Target, an acetyltransferase (GNAT) family protein from Halomonadaceae: MEIVPLADKKEFIAELAELHHAEWTHLNPSLTLEGRAEAIAESAGREGIPSIFIAVSGSQLVGSAALVQSDMDTKPDLSPWLAAVYVKEGFRHQGIATELIARCEDEAIRSHANTWYLYTEFASRLYEKLGWRHMERCEYKGVTVDVMCKQIAS

Starting binder: NLSPEERRKLRKEMSVVARKVVEEYVELYRRGEISPGRIMRLGLEEYEPKLSPEAFKAFFKELNKLLRELADQ

Computed backbone of the complex, before any changes:
């Protein structure tokens, strides 16, 4: 299993869009699959912000994570964000999310970020175990989310 | 627009429907074979054509709440 920039494996953009659409359409019900694929392509910088990293096992896409400038439009002063953390069903509980997050963290360090942010509907326990701390629980796009942060440099 | 009492009744009804959705997938979830986001999508796809817009909105919120509670266990 390897972690690579999506920019180096652009043939996976369409499949990644399908996986993200299946996972998060309820947060953006007007966003089409085509629109999602376009947004992924626009965010797929090879390095820096924005960038997207994918996990590949053999020839199979199994996960993603993104480093982006903005994520919650209600929190425009917070940047950068860990976003789009996804591991394919059947591949979970194998540390893949942790490796994807670590790769995004290395990129955030290279970009001289001091603190980075995320929001999550369901995964706050995972992020707590990875050293993220809770900032706020709020309603966003019709659902309750936890906003969390982590200091990048120790 | 619904009165507060009508909204409370609708929320209680949709909580029952949302609980059935969660109960259908909870074993798969505990085995790591399905995500809460996928359960949410499957539930929304099944029930959107069966519910009025107001009932669906309540169902959406109740399902999200139950999946958050499940993930926090």
């Amino acid at each position: 299993m390897e972690i690579v920039p999506l920019a180096d494996k652009k043939e996976f953009i369409a499949e990644l869009a399908e996986l993200h659409h299946a996972e998060w359409t309820h947060l953006n019900p007007s966003l089409t699959l085509e629109g999602r694929a376009e947004a992924i392509a626009e965010s797929a910088g090879r390095e820096g912000i924005p960038s997207i990293f994918i996990a590949v096992s053999g020839s199979q896409l199994v996960g993603s994570a993104a480093l982006v400038q903005s994520d919650m439009d209600t929190k425009p002063d917070l940047s950068p964000w860990l976003a789009a953390v996804y591991v394919k069903e059947g591949f979970r509980h194998q540390g893949i999310a942790t490796e994807l997050i670590a790769r995004c963290e290395d990129e955030a360090i290279r970009s001289h970020a001091n603190t980075w942010y995320l929001y999550t509907e369901f995964a706050s326990r995972l992020y707590e175990k990875l050293g993220w701390r809770h900032m706020e629980r709020c309603e966003y796009k019709g659902v309750t989310v936890d906003v969390m942060c982590k200091q990048i440099a120790s | 627009n619904l009165s507060p009492e009508e909204r409370r009744k609708l929320r209680k009804e949709m909580s029952v429907v949302a609980r059935k959705v969660v109960e259908e997938y909870v074993e798969l979830y505990r085995r790591g074979e399905i995500s809460p986001g996928r359960i949410m999508r499957l539930g929304l796809e099944e029930y959107e054509p069966k519910l009025s817009p107001e009932a669906f909105k309540a169902f959406f919120k109740e399902l999200n709440k139950l999946l958050r509670e499940l993930a926090d266990q």

All structures and binding effects here are model predictions, not experimental findings.

## Variant 1: positions 33 and 71

E33->K + A71->L: predicted binding deteriorates versus the starting design, which remains the current lead. Binder loop residue E33 only grazes target E89, while A71, in helix 3, packs against target F122. Leucine may be too bulky there, but the variant has no reliable pose to confirm it.

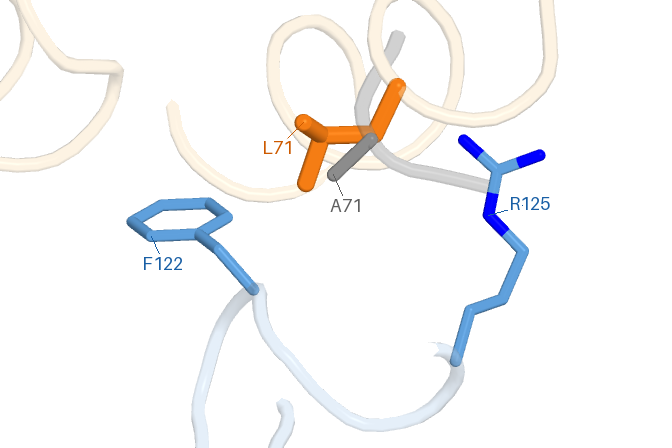
A71->L near target F122 and R125, with the old side chain gray, the new one orange and target residues blue. In every panel, a dashed line is a polar contact in that particular model; some don't hold up in repeat predictions, and the text doesn't count them.

## Variant 2: positions 64 and 67

With N64->F + L67->V, both in helix 3, the binder's grip is predicted to hold, and the lead stays. N64 hydrogen-bonds to target E121 and the T144 backbone; phenylalanine trades those bonds for packing across target E121, F122, V143 and T144. Valine keeps leucine's contact with target F122. Elsewhere, binder M40 gains packing, L44 and F60 lose some, and K61 loses its salt bridge to target E139, so gains and losses may cancel.

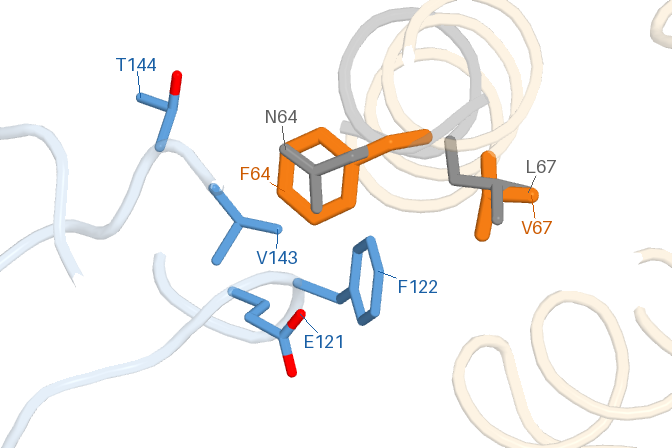
N64->F + L67->V with target E121, F122, V143 and T144.

## Variant 3: positions 32 and 73

The G32->A + Q73->L variant looks like a worse binder than the current lead in the prediction. Loop residue G32 skirts target G90, R92 and H93, and terminal Q73 brushes target R125. The variant cannot be placed confidently, and such faint contacts do not explain the loss.

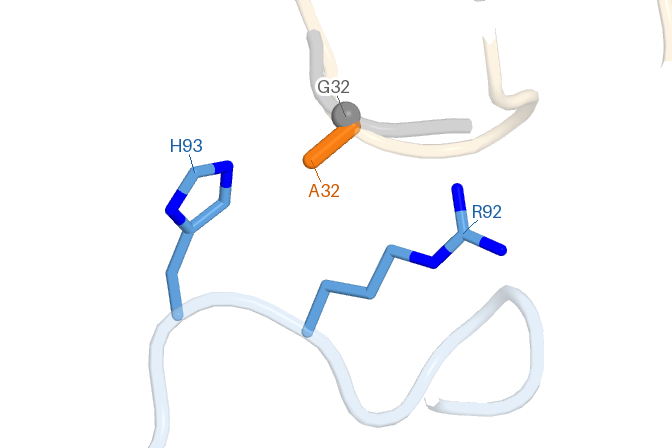
G32->A beside target R92 and H93.

## Variant 4: positions 41 and 68

For R41->Y + R68->M, predicted binding is greatly diminished. R41, in helix 2, packs on target A22; R68, in helix 3, lies against target F122 and T144. Removing R68's charge might ease repulsion from nearby target R137, yet no dependable pose emerges, and either swap could be responsible.

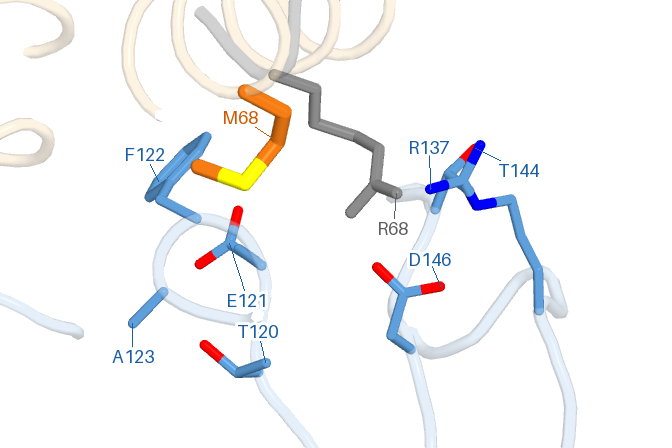
R68->M, overlaid on the earlier design's pose, near target F122, R137, T144 and D146.

## Variant 5: positions 67 and 71

L67->W + A71->Y: modelled binding falls far below the current lead's. Both helix 3 residues pack against target F122. Two large rings probably overcrowd that surface, though the variant's placement is too uncertain to tell.

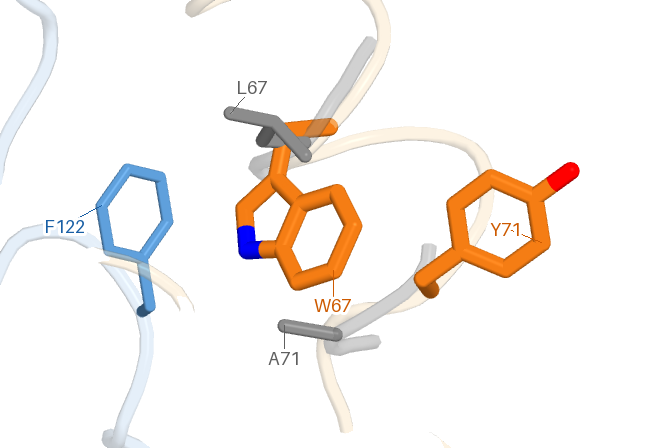
L67->W + A71->Y, overlaid on the earlier design's pose, around target F122.

## Variant 6: positions 38 and 60

With R38->Q + F60->H, the binder's hold is expected to loosen sharply. R38, in helix 2, is only marginally in contact, whereas F60, in helix 3, packs against target H26, G142 and V143. The smaller, more polar histidine may give up that packing without replacing it, but there is no trustworthy pose to check.

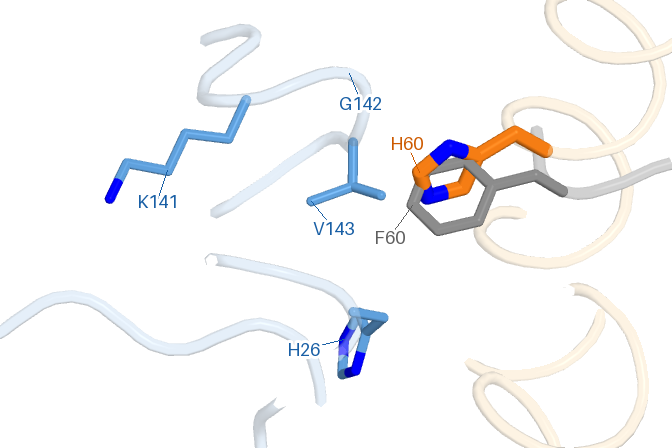
F60->H among target H26, K141, G142 and V143.

## Variant 7: positions 41 and 64

The R41->I + N64->I variant is modelled as a far worse binder than the current lead. Its pose is unresolved. Isoleucine cannot make N64's hydrogen bonds, but neither could the tolerated phenylalanine, so its branched shape or the loss of R41 against target A22 is a likelier cause.

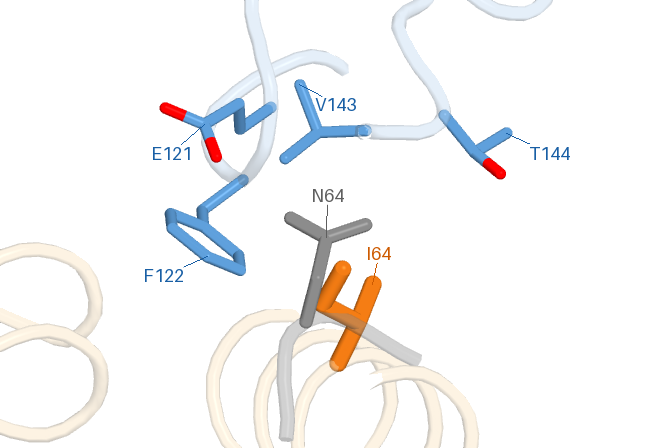
N64->I with target E121, F122, V143 and T144.

## Variant 8: positions 38 and 60

For R38->V + F60->R, predicted binding is enhanced, and this variant becomes the current lead. Valine packs on target A22, which R38 only skimmed. R60 retains F60's packing on target V143 and adds hydrogen bonds to the backbone of target H26, K141 and G142. Arginine's long reach and multiple donors suit exposed backbone carbonyls. Binder R41 also gains a bond to the target A22 backbone. The two swaps' contributions cannot be separated.

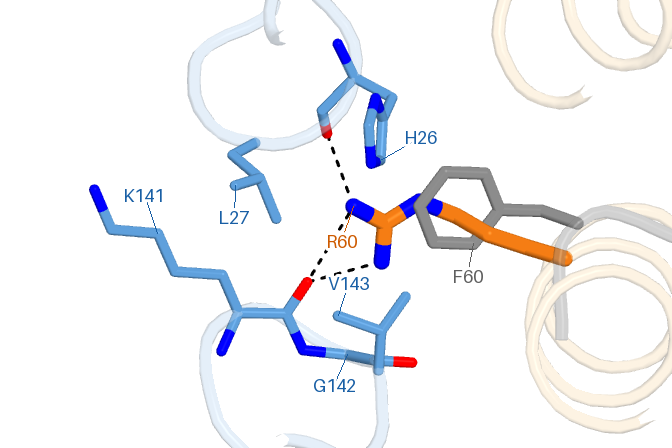
F60->R among target H26, L27, K141, G142 and V143.

## Variant 9: positions 33 and 35

E33->D + S35->R: computed binding deteriorates versus the current lead. In this binder loop, position 33 stays peripheral, while S35's hydrogen bond to target E23 becomes a salt bridge, with added packing on target E23, Y86 and E89. However, R35 also approaches target R92, and that repulsion may outweigh the new contacts.

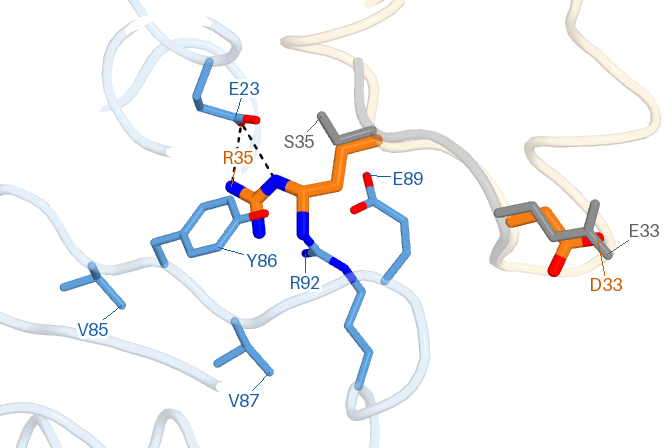
E33->D + S35->R near target E23, Y86, E89 and R92.

## Variant 10: positions 12 and 35

With K12->A + S35->T, the binder's grip is expected to hold, leaving the lead unchanged. Position 12, in helix 1, makes no lasting target contact. Threonine keeps serine's hydroxyl bond to target E23 and adds packing there, while the binder's G32 backbone bonds to target R92. Either small hydroxyl side chain seems adequate.

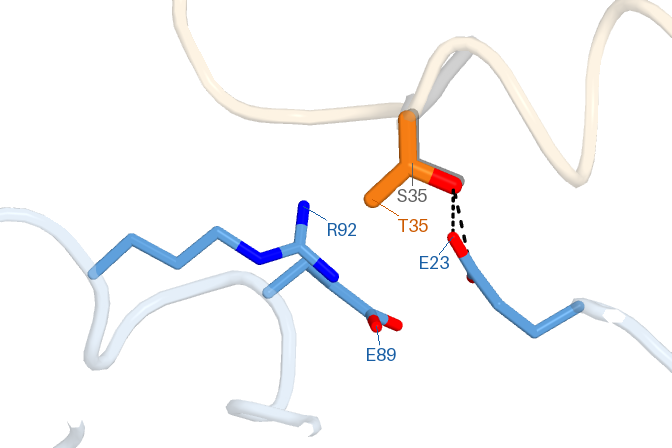
S35->T beside target E23, E89 and R92.

## Variant 11: positions 13 and 73

The E13->K + Q73->D variant is predicted to bind neither better nor worse than the current lead, and is not kept. Position 13, in helix 1, stays clear of the target, and D73 forms no stable contact despite positive target R125 nearby. Binder R60 adds packing on target G142, to no evident effect.

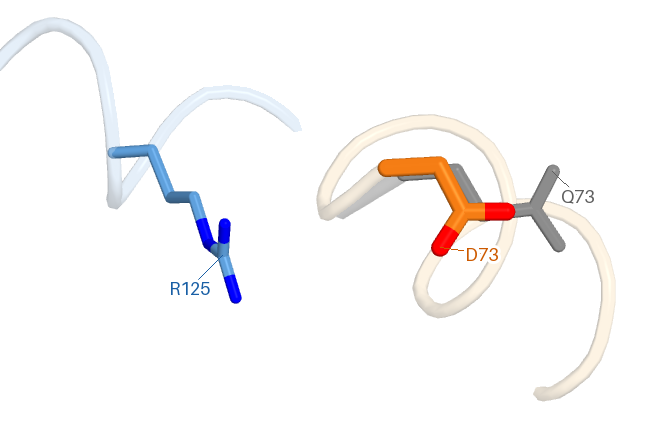
Q73->D near target R125.

## Variant 12: positions 33 and 60

For E33->M + R60->L, modelled binding is greatly diminished. No reliable pose is found. Because E33 hardly engages the target, the likelier cause is leucine, which offers neither R60's hydrogen bonds to the target backbone nor the original phenylalanine's broad ring.

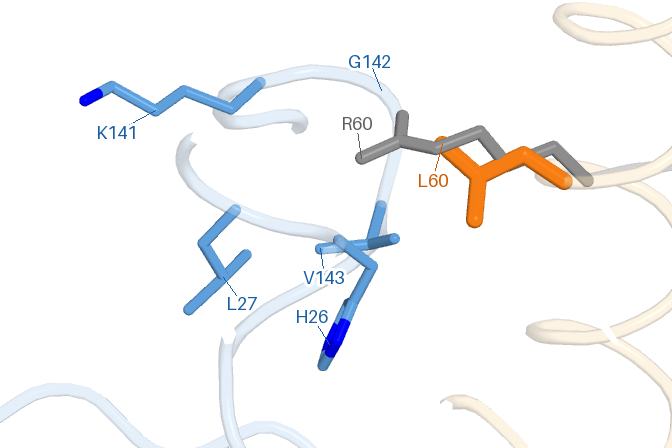
R60->L among target H26, L27, K141, G142 and V143.

## Variant 13: positions 40 and 72

M40->Q + D72->E: predicted binding drops steeply versus the current lead. M40, in helix 2, packs on target H26, and D72, ending helix 3, rests against target R125 and bonds to it through its own backbone. Glutamine adds polarity to a packing contact and glutamate lengthens the acid, but without a credible pose neither can be singled out.

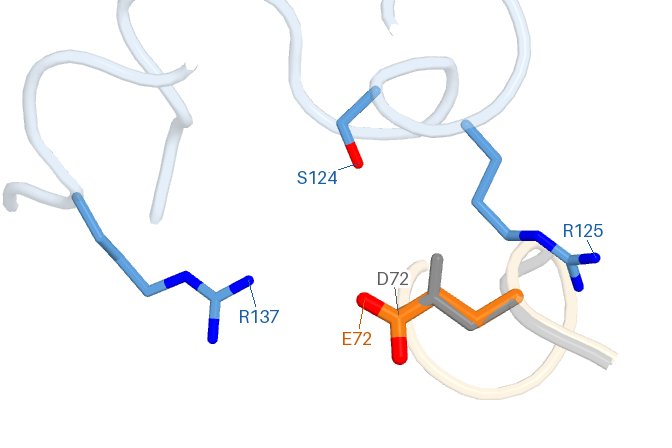
D72->E, overlaid on the earlier design's pose, near target S124, R125 and R137.

## Variant 14: positions 64 and 73

With N64->H + Q73->D, the binder's hold is predicted to tighten greatly, making this the current lead. Histidine keeps asparagine's hydrogen bond to target E121 and packs across target E121, F122, V143 and T144, as phenylalanine did. The bond to the target T144 backbone passes from position 64 to binder R68, while R60 loses its packing on target V143. D73 makes no lasting contact and appeared in neutral variant 11, so the gain probably comes from histidine combining a ring with hydrogen bonding.

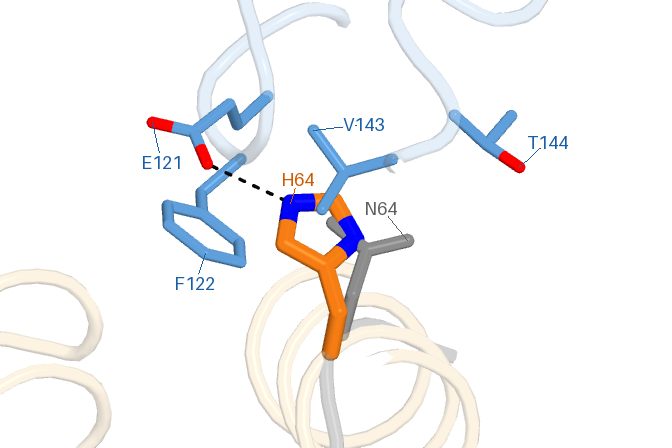
N64->H with target E121, F122, V143 and T144.

## Variant 15: positions 67 and 68

The L67->N + R68->M variant looks like a far worse binder than the current lead in the model. Both positions still touch target F122, though polar asparagine is probably a poorer partner for its ring. Methionine loses R68's salt bridge to target D146 and its hydrogen bonds to the target E121 and T144 backbone. These appear to matter more than relieving repulsion from target R137.

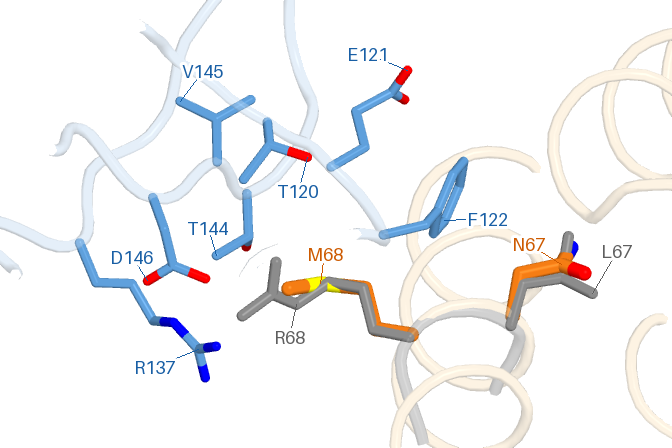
L67->N + R68->M near target E121, F122, R137, T144 and D146.

## Variant 16: positions 33 and 44

For E33->R + L44->K, predicted binding is preserved, and the lead stays. R33 only grazes target E89, as glutamate did. In helix 2, lysine gives up L44's packing on target H26 and merely brushes target P29, suggesting that this leucine contact is dispensable.

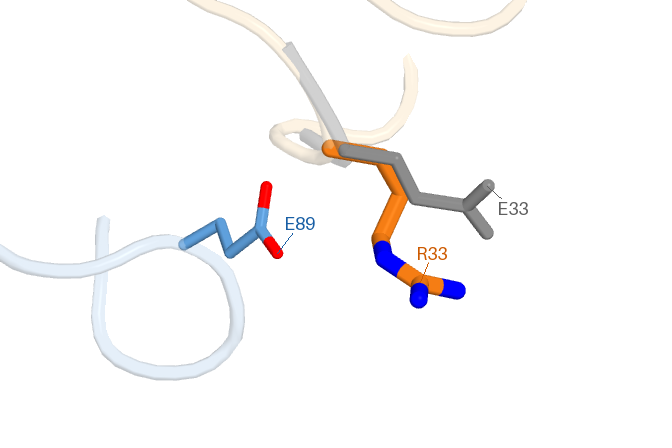
E33->R beside target E89.

## Variant 17: positions 38 and 41

V38->M + R41->L: modelled binding deteriorates versus the current lead. Both helix 2 swaps reduce contact with target A22: methionine loses valine's packing, and leucine still packs but cannot make R41's hydrogen bond to the target backbone. Binder H64 also slips off target T144. Any of these losses could contribute.

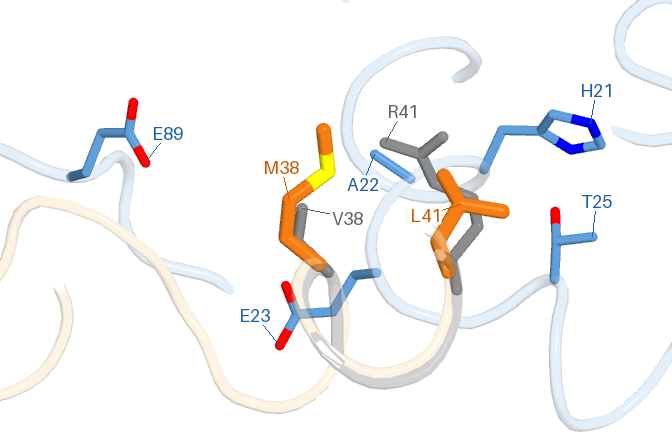
V38->M + R41->L near target H21, A22, E23 and T25.

## Variant 18: positions 33 and 67

With E33->R + L67->M, the binder's grip is expected to hold, so the lead is retained. R33 again stays peripheral, and methionine packs on target F122 as leucine does. Like valine earlier, it suggests that position 67 accepts various nonpolar side chains of moderate size.

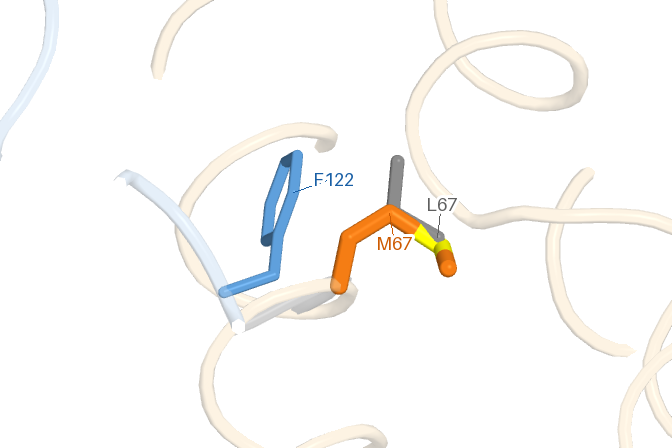
L67->M against target F122.

## Variant 19: positions 34 and 68

The I34->D + R68->H variant is computed to be a far worse binder than the current lead. Its pose is uncertain. Loop residue I34 lies at the fringe of target E89 and R92, where an acid could be repelled by the glutamate. Histidine, shorter and mostly uncharged, probably cannot reproduce R68's salt bridge and backbone bonds.

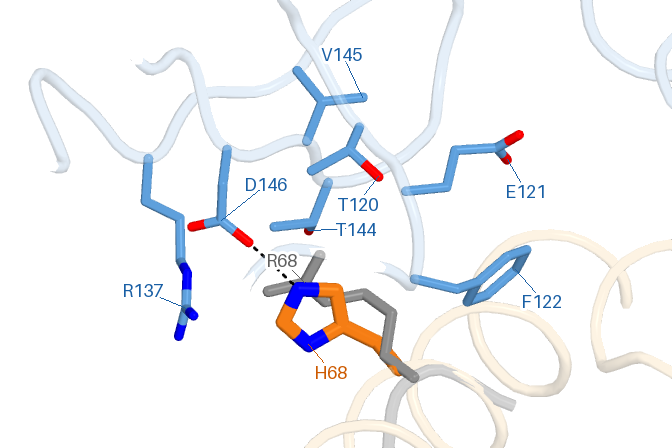
R68->H near target E121, F122, R137, T144 and D146.

## What the predictions favor

The best design is variant 14, carrying R38->V + F60->R + N64->H + Q73->D. It has a confidently modelled interface and is predicted to bind far better than the starting design.

Final binder: NLSPEERRKLRKEMSVVARKVVEEYVELYRRGEISPGVIMRLGLEEYEPKLSPEAFKAFRKELHKLLRELADD

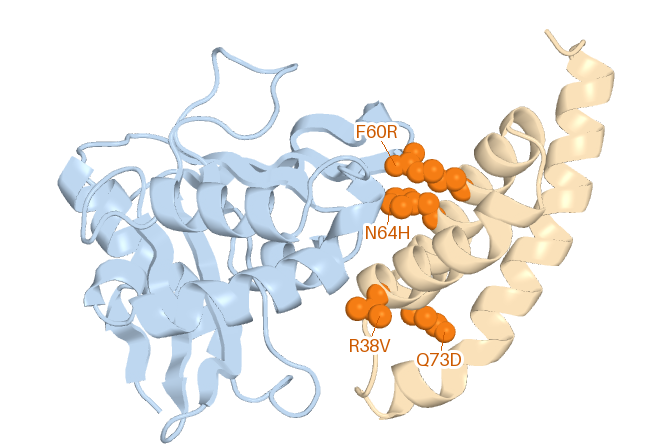
The final complex, with the target pale blue, the binder pale orange and side chains that differ from the start as orange spheres.

Every variant pairs two swaps, so preferences at single positions are inferences. On binder helix 3, the predictions favor polar side chains that also pack: histidine at 64 against target E121, F122, V143 and T144, arginine at 60 reaching the target H26 and K141 backbone, and arginine at 68 engaging target D146 and neighboring backbone. Around target F122, they favor binder P36, a small residue at 71 and leucine, valine or methionine at 67.

At the target helix spanning A22 to H26, they favor binder V38, M40 and R41, with serine or threonine at 35 bonding to target E23. Binder K61 and D72 add contacts to target E139 and R125, while positions 12, 13 and 44 appear tolerant.

The predictions argue against large rings at binder positions 67 and 71, asparagine at 67, histidine or leucine at 60, and arginine at 35, close to target R92. Every variant that replaces binder R41 or R68 is predicted to bind worse, so both are worth keeping.